Researcher: The target is a 2'-5' RNA ligase family protein from Methanomicrobiales, possibly just one domain of it.

Target sequence: MAPHANYLIEYRFQGSSKHDIRKMILRLTNKFHLHYAQPKRPVPHITLAGGFTANNEKQLVKDFASHCAATPLCRFTVNGFGYFHNPRVVFIDINPSDKLKQFRWDLAQRLQRYCNLKSYDYQEDFAFHATLALHLGASDFAKVRRYIDSQPKPKYKHYMIRATLLKNGKILCEYDFLQRRLLNRSEALDGRLLSRTFQLLDDFFKGNYDPNVKLKPQDSIPEQRINVQKEESHSIVQTIFSFIRSTLGKP

Starting minibinder: SDDEDLSEEDYNEMMFKFFLVVDAMFQLKEQGITYDELERMVREEMKGYMSPDDLDEVVRLLRKVWDSEGKDQYKAFKRLFKYIKRIGQ

The two are predicted to dock like this:
């Protein structure tokens, strides 16, 4: 059996929202000394499929791309703050449109056949959120909550203009819902292509562009009435195996 | 700081893996899996990828990650990550 890599699917915030959320994360990190809970250069995001392993990367990329290609431009609202208590997480609360809810649910249903998804990815009541700080010790959590409760509550509408598939923390590919095509890592990081995406979004707001006119047909979701779940502990432990192998320099 | 001897690329890789591994450990604990059970699975899966001495050390460091939280867990994971990187060189 081929070794697994660790994958994750997320929306990465772009433009002013990216900058505003990143500033908030960095402020928390510096004020409360949370470097153990943050990357050096945090990328604000909404997780759509949590960390998982897969034994067929070609199929994963194909299913990711075709699922995105069939999905209209989805809206969500940033809607204040929220907290998970176990594990301890402080986040920006996200209120997804019905289309975004359906996109996430259908993605999980397609991937579960050959990906080791986590139990929370299979739940219809999935909590959309953009993490500000996670894996907090109890004292830090209390301090961060008190601080965040005193801050202005963010509230605004936003669109999922791209979806990103990560492999071992790096962009493997990214789907652009405005340009309606799959981008490789180089294209995903190209600021000129991102500027074109924002121009198309502006054209959409002006009524001069409809990114949803050319949705591609998608194969029906495989029958799900018989739950084809792998044994949950076996699926979860694959994350640890993939960590060791990929860190050794083995795929 | 704790990460000054890692390149930015290695640090970002480490943090991605840290969050995934800690999340996986949390879920295994929720399912009643003990570290001894995890250790057995890791030893069986990783035999042939490293020497028995290296595997002993990986398992020892992995236990420290399993047994800790917060900043201590981060420090334990960083040590584990660096050790595995060194084996793979």
């Amino acid at each position: 059996m081929a070794p697994h890599a660790n994958y994750l699917i997320e929306y990465r915030f772009q433009g002013s929202s990216k900058h505003d959320i990143r500033k908030m994360i960095l402020r928390l990190t510096n004020k409360f000394h949370l470097h153990y809970a943050q990357p050096k250069r945090p990328v604000p995001h909404i997780t759509l499929a949590g960390g998982f392993t897969a034994n067929n990367e070609k199929q994963l990329v194909k299913d990711f791309a075709s699922h995105c290609a069939a999905t209209p431009l989805c809206r969500f609202t940033v809607n204040g703050f929220g907290y998970f208590h176990n594990p301890r997480v402080v986040f920006i609360d996200i209120n997804p449109s019905d289309k975004l809810k359906q996109f996430r649910w259908d993605l999980a249903q397609r991937l579960q056949r050959y990906c080791n998804l986590k139990s929370y990815d299979y739940q219809e009541d999935f909590a959309f959120h953009a993490t500000l700080a996670l894996h907090l010790g109890a004292s830090d959590f209390a301090k961060v909550r008190r601080y965040i409760d005193s801050q202005p509550k963010p509230k605004y509408k936003h669109y999922m203009i791209r979806a990103t598939l990560l492999k071992n923390g790096k962009i493997l590919c990214e789907y652009d819902f405005l340009q309606r095509r799959l981008l490789n890592r180089s294209e995903a990081l190209d600021g000129r292509l991102l500027s074109r995406t924002f121009q198309l979004l502006d054209d959409f707001f002006k009524g001069n562009y409809d990114p949803n006119v050319k949705l591609k047909p998608q194969d029906s979701i495989p029958e799900q009435r018989i739950n084809v779940q792998k044994e949950e502990s076996h699926s979860i432990v694959q994350t640890i195996f993939s960590f060791i192998r990929s860190t050794l320099g083995k795929p | 700081s704790d990460d000054e001897d890692l390149s930015e690329e290695d640090y970002n890789e480490m943090m991605f893996k840290f969050f995934l591994v800690v999340d996986a450990m949390f879920q295994l604990k929720e399912q009643g899996i003990t570290y001894d059970e995890l250790e057995r699975m890791v030893r069986e899966e990783m035999k042939g990828y490293m020497s028995p001495d290296d595997l002993d050390e990986v398992v020892r460091l992995l236990r420290k990650v399993w047994d800790s939280e917060g900043k201590d867990q981060y420090k334990a994971f960083k040590r584990l990550f660096k050790y595995i990187k060194r084996i793979g060189q």

All structures and binding outcomes here are computed predictions, not laboratory measurements.

How do the replacements F19Q and Q31T, both in the binder's first helix, affect the predicted bound state?

Modeller: It is essentially unaltered. Binder Phe19 lies against target Ala37, Gln38, Pro39, Leu134 and His135, whereas the polar glutamine holds only Leu134. The shorter Thr31 still touches target Glu232 but loses the hydrogen bonds to it and to the Ser233 backbone. These contacts appear dispensable, though the starting design remains the running best.

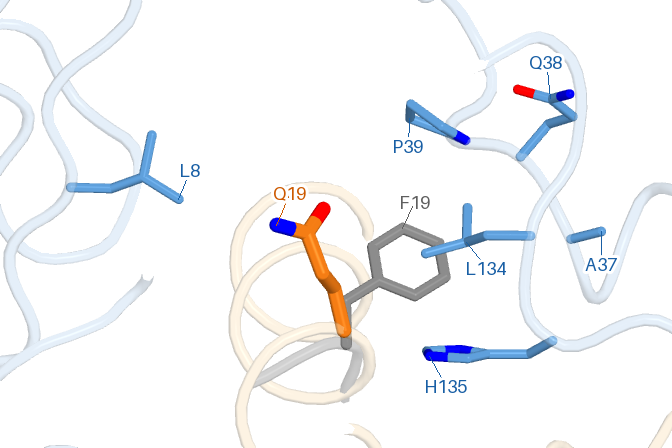
F19Q near target Ala37, Gln38, Pro39, Leu134 and His135, with the old side chain gray, the new one orange and target residues blue. Dashes in these pictures mark polar contacts in a single prediction; some don't hold up in repeat predictions, and the text doesn't count them.

Researcher: Is the M46F mutant, in the second helix, predicted to strengthen or weaken binding?

Modeller: Neither; predicted binding stays about the same. Methionine and phenylalanine both rest on target Phe241, Ile244 and Arg245. This largely hydrophobic patch seems to accept a flexible chain or an aromatic ring equally well.

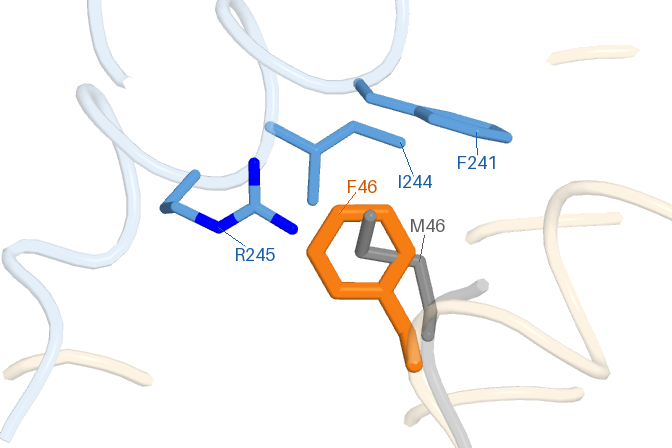
M46F beside target Phe241, Ile244 and Arg245.

Researcher: Does F19M render the binder less effective?

Modeller: No, it is predicted to be about equally effective. Met19 keeps target Leu134 and His135 but lets go of Ala37, Gln38 and Pro39. As with glutamine, the ring's wider reach seems optional.

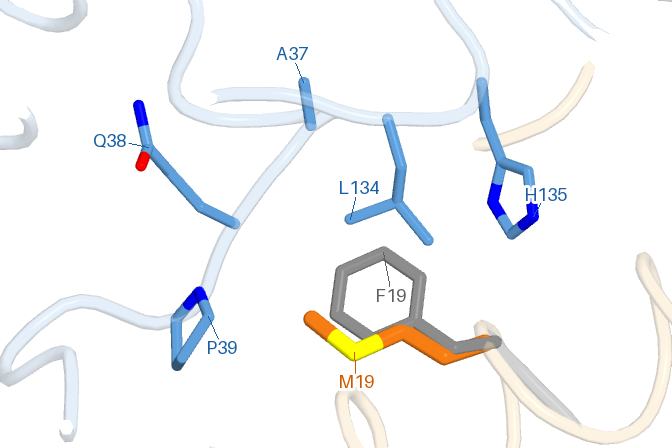
F19M with target Ala37, Gln38, Pro39, Leu134 and His135.

Researcher: What does Y49E, in the loop after the second helix, do to the bound state?

Modeller: Its predicted stability hardly changes. Binder Tyr49 leans on target Arg245 and hydrogen-bonds to it, while glutamate forms salt bridges with Arg245 and Lys250. The charges are complementary, but may simply substitute for what tyrosine provides.

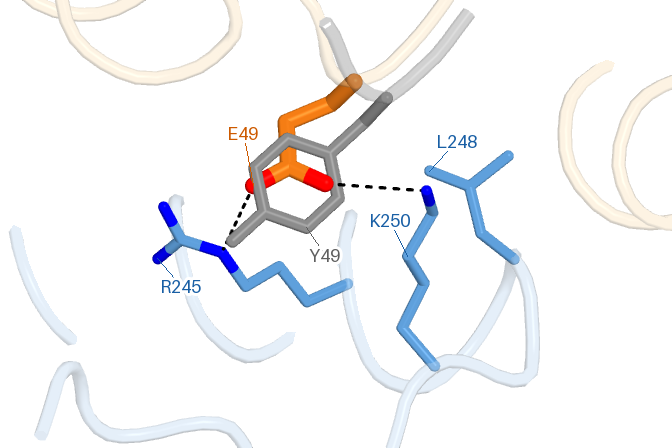
Y49E near target Arg245, Leu248 and Lys250.

Researcher: Do I33T, in the loop after the first helix, and Y49L together strengthen or weaken predicted binding?

Modeller: Neither, to any clear degree. Binder Ile33 touches target Ser233, whereas threonine finds no lasting partner. Leu49 stays against target Arg245 but cannot hydrogen-bond through its side chain. Neither lost interaction looks essential.

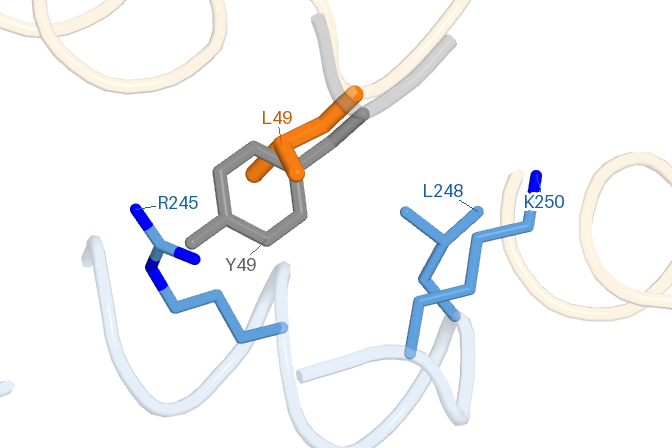
Y49L near target Arg245, Leu248 and Lys250.

Researcher: Does M46F combined with K71E, in the fourth helix, make the binder less effective?

Modeller: No, it is predicted to be more effective, and this mutant becomes the running best, with both replacements carried forward. Binder Phe46 covers the same patch as methionine. Glu71 keeps lysine's contact with target Tyr36 and adds a hydrogen bond to His35, while binder Tyr11 gains one to the target's Lys40 backbone. Since M46F alone is neutral, I infer that the charge reversal helps, either by itself or in partnership with Phe46.

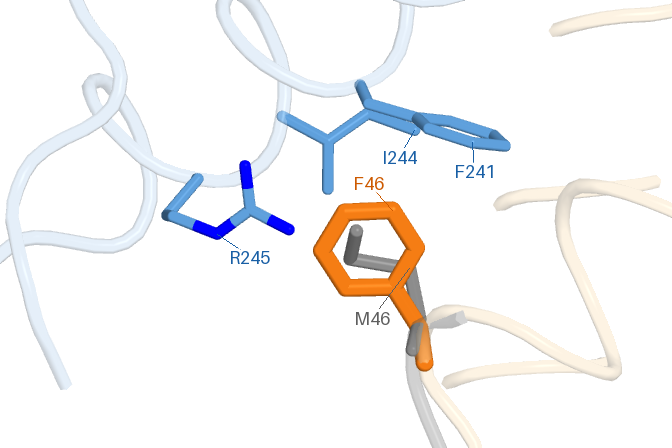
M46F alongside target Phe241, Ile244 and Arg245.

Researcher: How would you characterise the impact of F19S with F81I, in the first and fourth helices?

Modeller: The modelled bound state is destabilised relative to the new running best. Binder Phe19 spans target Tyr36 through Pro39 and Leu134, but little serine only grazes Leu134 and His135. At binder position 81, isoleucine trades the ring's contact with target Thr247 for one with Phe243. Serine may be too small where glutamine and methionine suffice, but either replacement could be responsible.

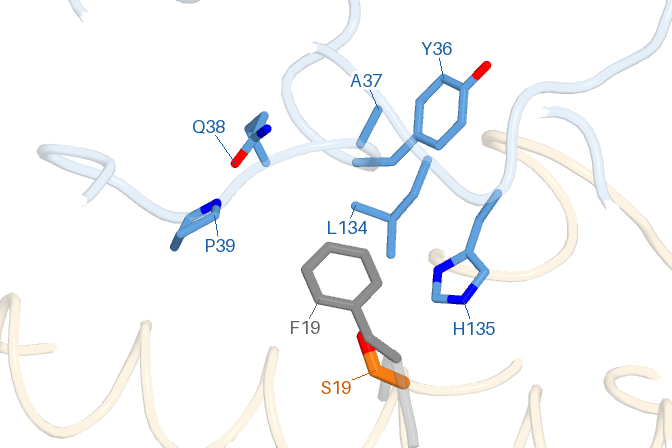
F19S with target Tyr36, Ala37, Gln38, Pro39, Leu134 and His135.

Researcher: Is V22L, in the first helix, expected to strengthen or weaken binding?

Modeller: Neither; predicted binding is much as before. Valine and leucine both touch target His135, so the extra carbon finds no new partner. The binder keeps Val22.

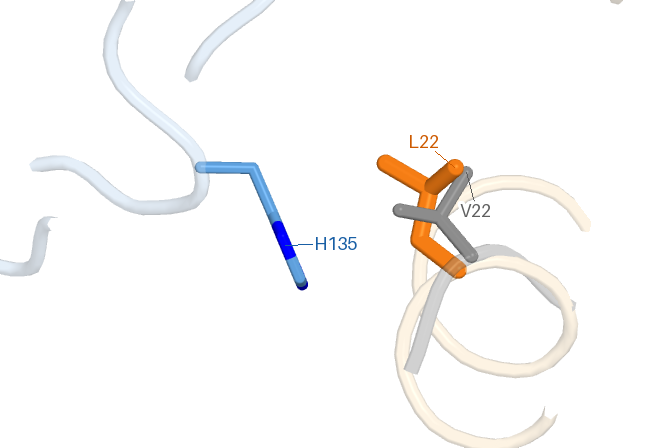
V22L next to target His135.

Researcher: Does F16M, in the same helix, render the binder less effective?

Modeller: Yes, it is predicted to be far less effective. Binder Phe16 nestles among target Asn6, Leu8, Asn168 and Gly169. Methionine retains Leu8 and Gly169 but loses both asparagines, and binder Tyr11 loses its hydrogen bond to the target's Lys40 backbone. Hydrophobicity alone seems insufficient here: a broad, rigid ring probably fills this site as a flexible chain cannot.

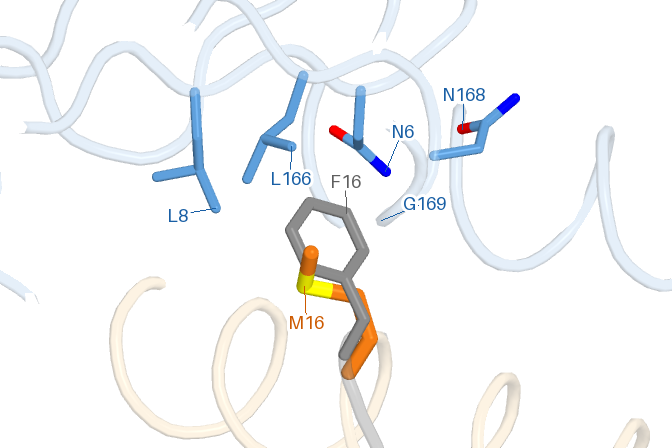
F16M among target Asn6, Leu8, Leu166, Asn168 and Gly169.

Researcher: What happens to the bound state with L20F and E45K, in the first and second helices?

Modeller: It is predicted to be destabilised. Binder Leu20 sits against target Asn6 and Gly51, and phenylalanine extends to Phe52 and Thr239 as well. Lys45 keeps glutamate's contact with target Phe241 but loses the salt bridge to Arg245, putting like charges near each other. Crowding by the ring or charge repulsion could each explain the decline.

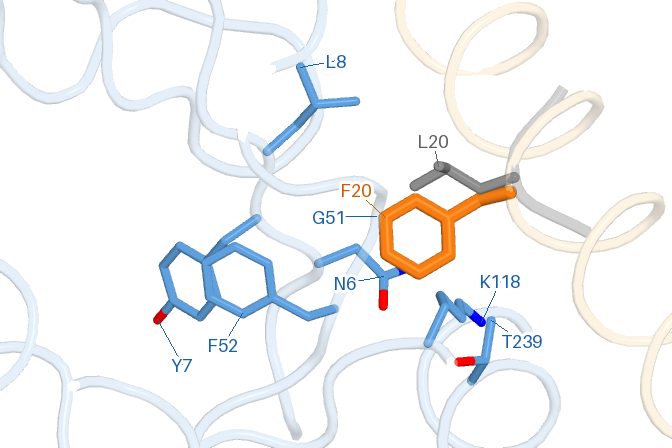
L20F with target Asn6, Tyr7, Leu8, Gly51, Phe52, Lys118 and Thr239.

Researcher: Is K17R, in the first helix, predicted to strengthen or weaken binding?

Modeller: It is predicted to weaken it. Binder Lys17 lies on target Phe243 and hydrogen-bonds to Ser246 and Thr247. Arginine preserves all of that and fits more closely against Ser246, so the contacts don't explain the loss. Its larger charged tip may be harder to accommodate.

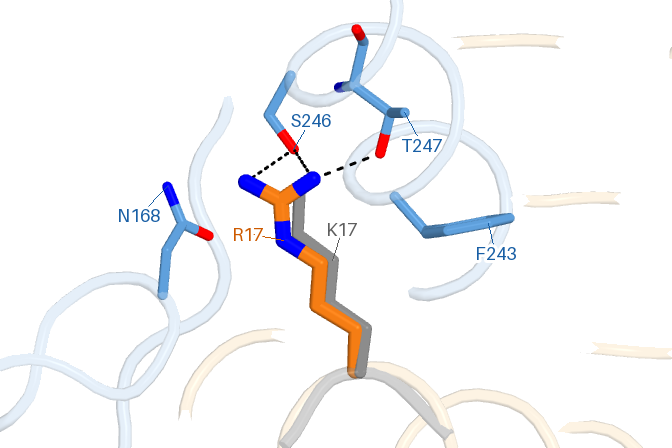
K17R near target Asn168, Phe243, Ser246 and Thr247.

Researcher: Does D3S, in the binder's N-terminal loop, make it less effective?

Modeller: Yes, the prediction is weaker binding. Binder Asp3 forms a salt bridge with target Lys40, which neutral serine reduces to a hydrogen bond. That suggests the negative charge matters, even this close to the chain's end.

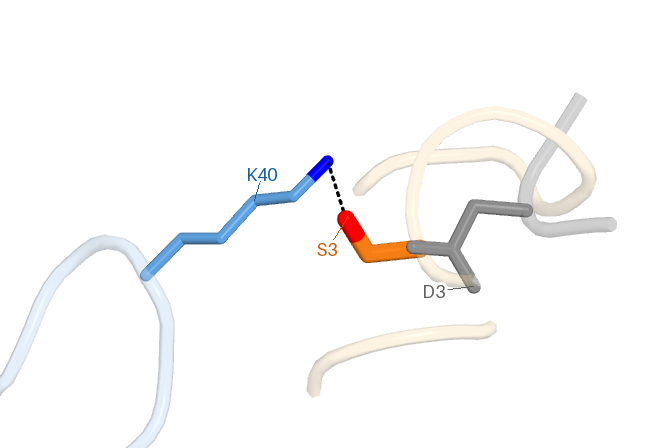
D3S beside target Lys40.

Researcher: How does L80N, in the fourth helix, affect the bound state?

Modeller: The modelled complex is about as stable as before. Binder Leu80 touches target Phe243, and the polar asparagine makes no persistent contact with the target. Binder Val21, Phe77 and Ile84 also surround that ring, which may make the leucine expendable.

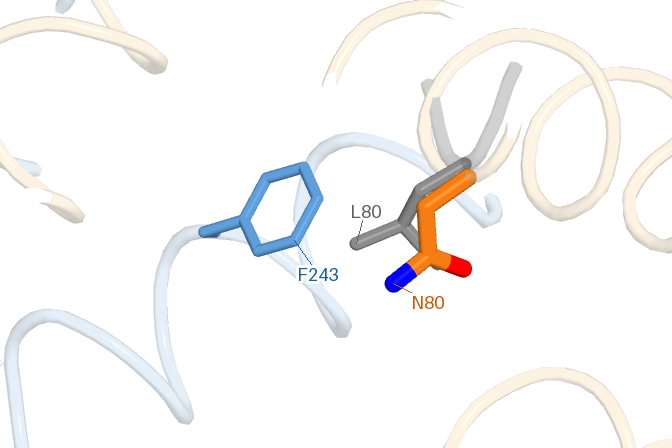
L80N next to target Phe243.

Researcher: Do Y49E and G88M, the latter at the end of the fourth helix, strengthen or weaken predicted binding?

Modeller: Neither; it stays roughly level. In the running best, binder Tyr49 and Gly88 only brush target Leu248. Glu49 makes a salt bridge with target Arg245, and Met88 settles against Leu248, while binder Glu9 loses some contact with target Lys170. Both new pairings suit the chemistry, yet neither is carried forward.

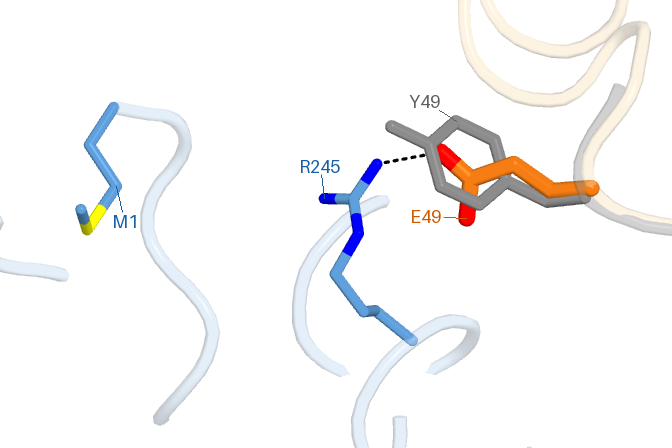
Y49E with target Met1 and Arg245.

Researcher: Does L20F paired with Y49F render the binder less effective?

Modeller: Yes, it is predicted to be less effective. Binder Phe20 keeps leucine's partners, target Asn6 and Gly51, and adds Tyr7 and Thr239. Phe49 loses even tyrosine's faint touch on target Leu248. Position 49 tolerates other replacements and both L20F mutants fare worse, so I suspect the ring is too bulky at position 20, although L20F never appears alone.

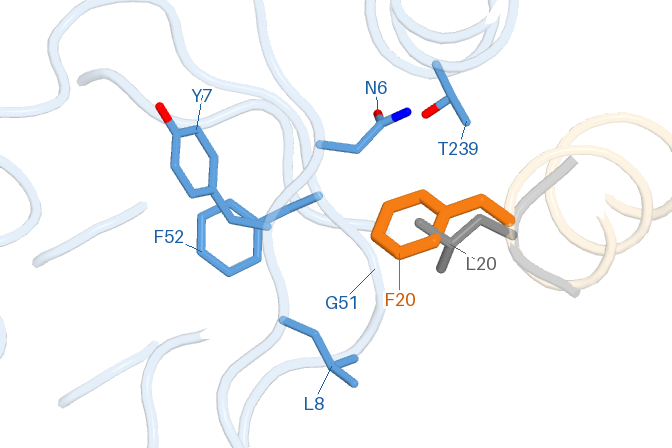
L20F with target Asn6, Tyr7, Leu8, Gly51, Phe52 and Thr239.

Researcher: How would you characterise the impact of K17H on the bound state?

Modeller: It is predicted to be stabilised, and this mutant becomes the running best. Binder His17 keeps the contact with target Phe243 and the hydrogen bond to Ser246. It gives up lysine's bond to Thr247, but hydrogen-bonds to Asn6 and rests against Asn168. Binder Phe16 also reaches target Leu166. A compact polar ring appears to bridge the target's helix and its neighbouring asparagines better than long, positively charged lysine or arginine.

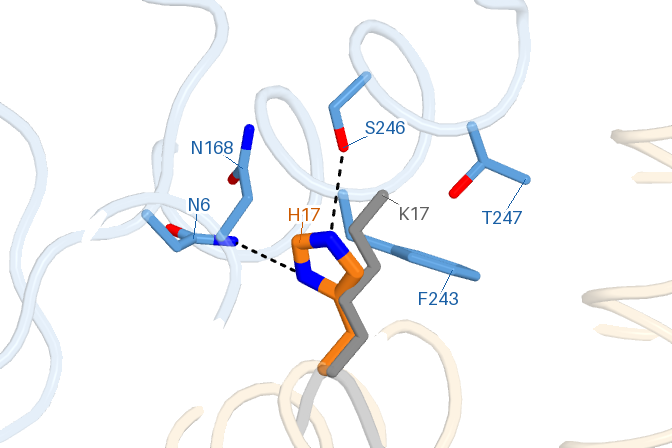
K17H among target Asn6, Asn168, Phe243, Ser246 and Thr247.

Researcher: Is E13Y, a helical turn earlier, predicted to strengthen or weaken binding?

Modeller: Neither; predicted binding barely moves. Binder Glu13 only skims target Asn168, Ser246 and Thr247. Tyrosine lies against Asn168, Thr247 and Lys250 and hydrogen-bonds to Ser246 and Thr247. However, binder His17 loses its own bond to Ser246, so the tyrosine may partly be taking over existing interactions. Glu13 stays.

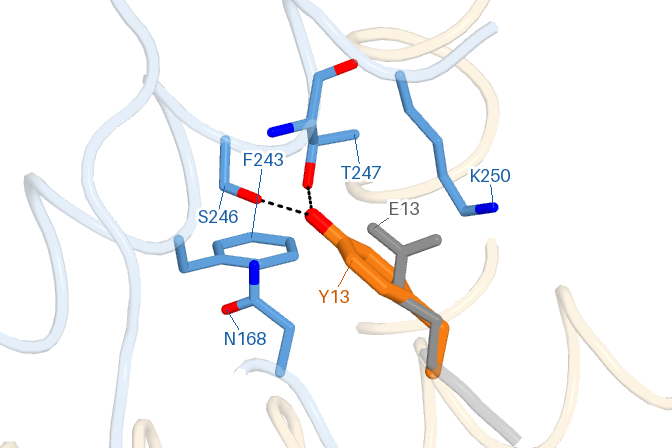
E13Y near target Asn168, Phe243, Ser246, Thr247 and Lys250.

Researcher: Does Y74I, in the fourth helix, make the binder less effective?

Modeller: No, it is predicted to be about equally effective. Binder Tyr74 touches target Tyr36, and isoleucine adds Ala37 and His135. Elsewhere, binder Phe16 loses target Leu166, and the hydrogen bond to the target's Lys40 backbone passes from binder Tyr11 to Asn12. An aromatic ring seems unnecessary at position 74, but the running best stands.

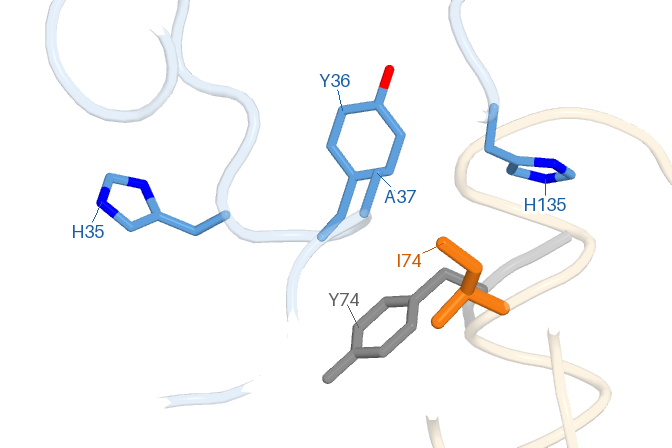
Y74I beside target His35, Tyr36, Ala37 and His135.

Researcher: Which design is best overall?

Modeller: The one carrying K17H, M46F and K71E. It is predicted to bind far better than the starting design, with a confidently modelled interface.

Final sequence: SDDEDLSEEDYNEMMFHFFLVVDAMFQLKEQGITYDELERMVREEFKGYMSPDDLDEVVRLLRKVWDSEGEDQYKAFKRLFKYIKRIGQ

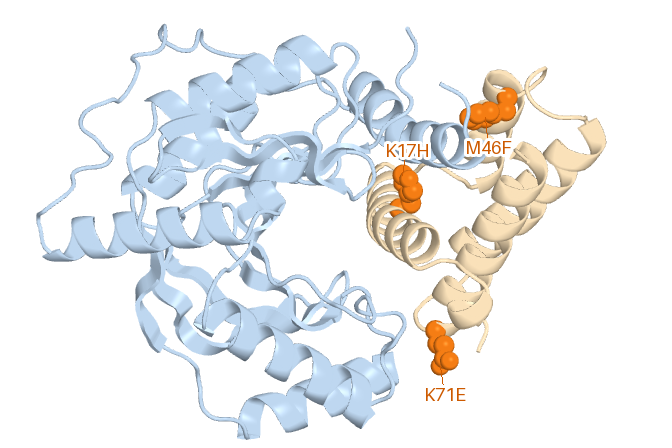
The final complex, with the target pale blue, the binder pale orange and side chains that differ from the start as orange spheres.

Researcher: What does this target want from a binder?

Modeller: The predictions favour a first helix anchored near target Asn6, Leu8 and Asn168. There the binder does best with phenylalanine's broad ring at 16, histidine's compact polar ring at 17 and, probably, a moderate hydrophobic side chain like leucine at 20.

They also favour acidic residues around this core. Binder Asp3 pairs with target Lys40, and Glu71, introduced together with Phe46, sits by target Tyr36. Binder Glu45 complements target Arg245, though its contribution is not isolated.

Hydrophobic binder residues, including Val21, Phe46, Phe77, Phe81 and Ile84, cover the target helix bearing Ile240, Phe241, Phe243 and Ile244. Binder positions 13, 22, 31, 33, 49, 74, 80 and 88 tolerate the replacements tried, and extra contacts there bring no clear predicted gain. Position 19 accepts medium or large side chains.

The predictions argue against methionine at 16, arginine at 17 and removing the charge at 3. Less certainly, because they come from paired replacements, they also disfavour phenylalanine at 20, serine at 19, lysine at 45 and isoleucine at 81.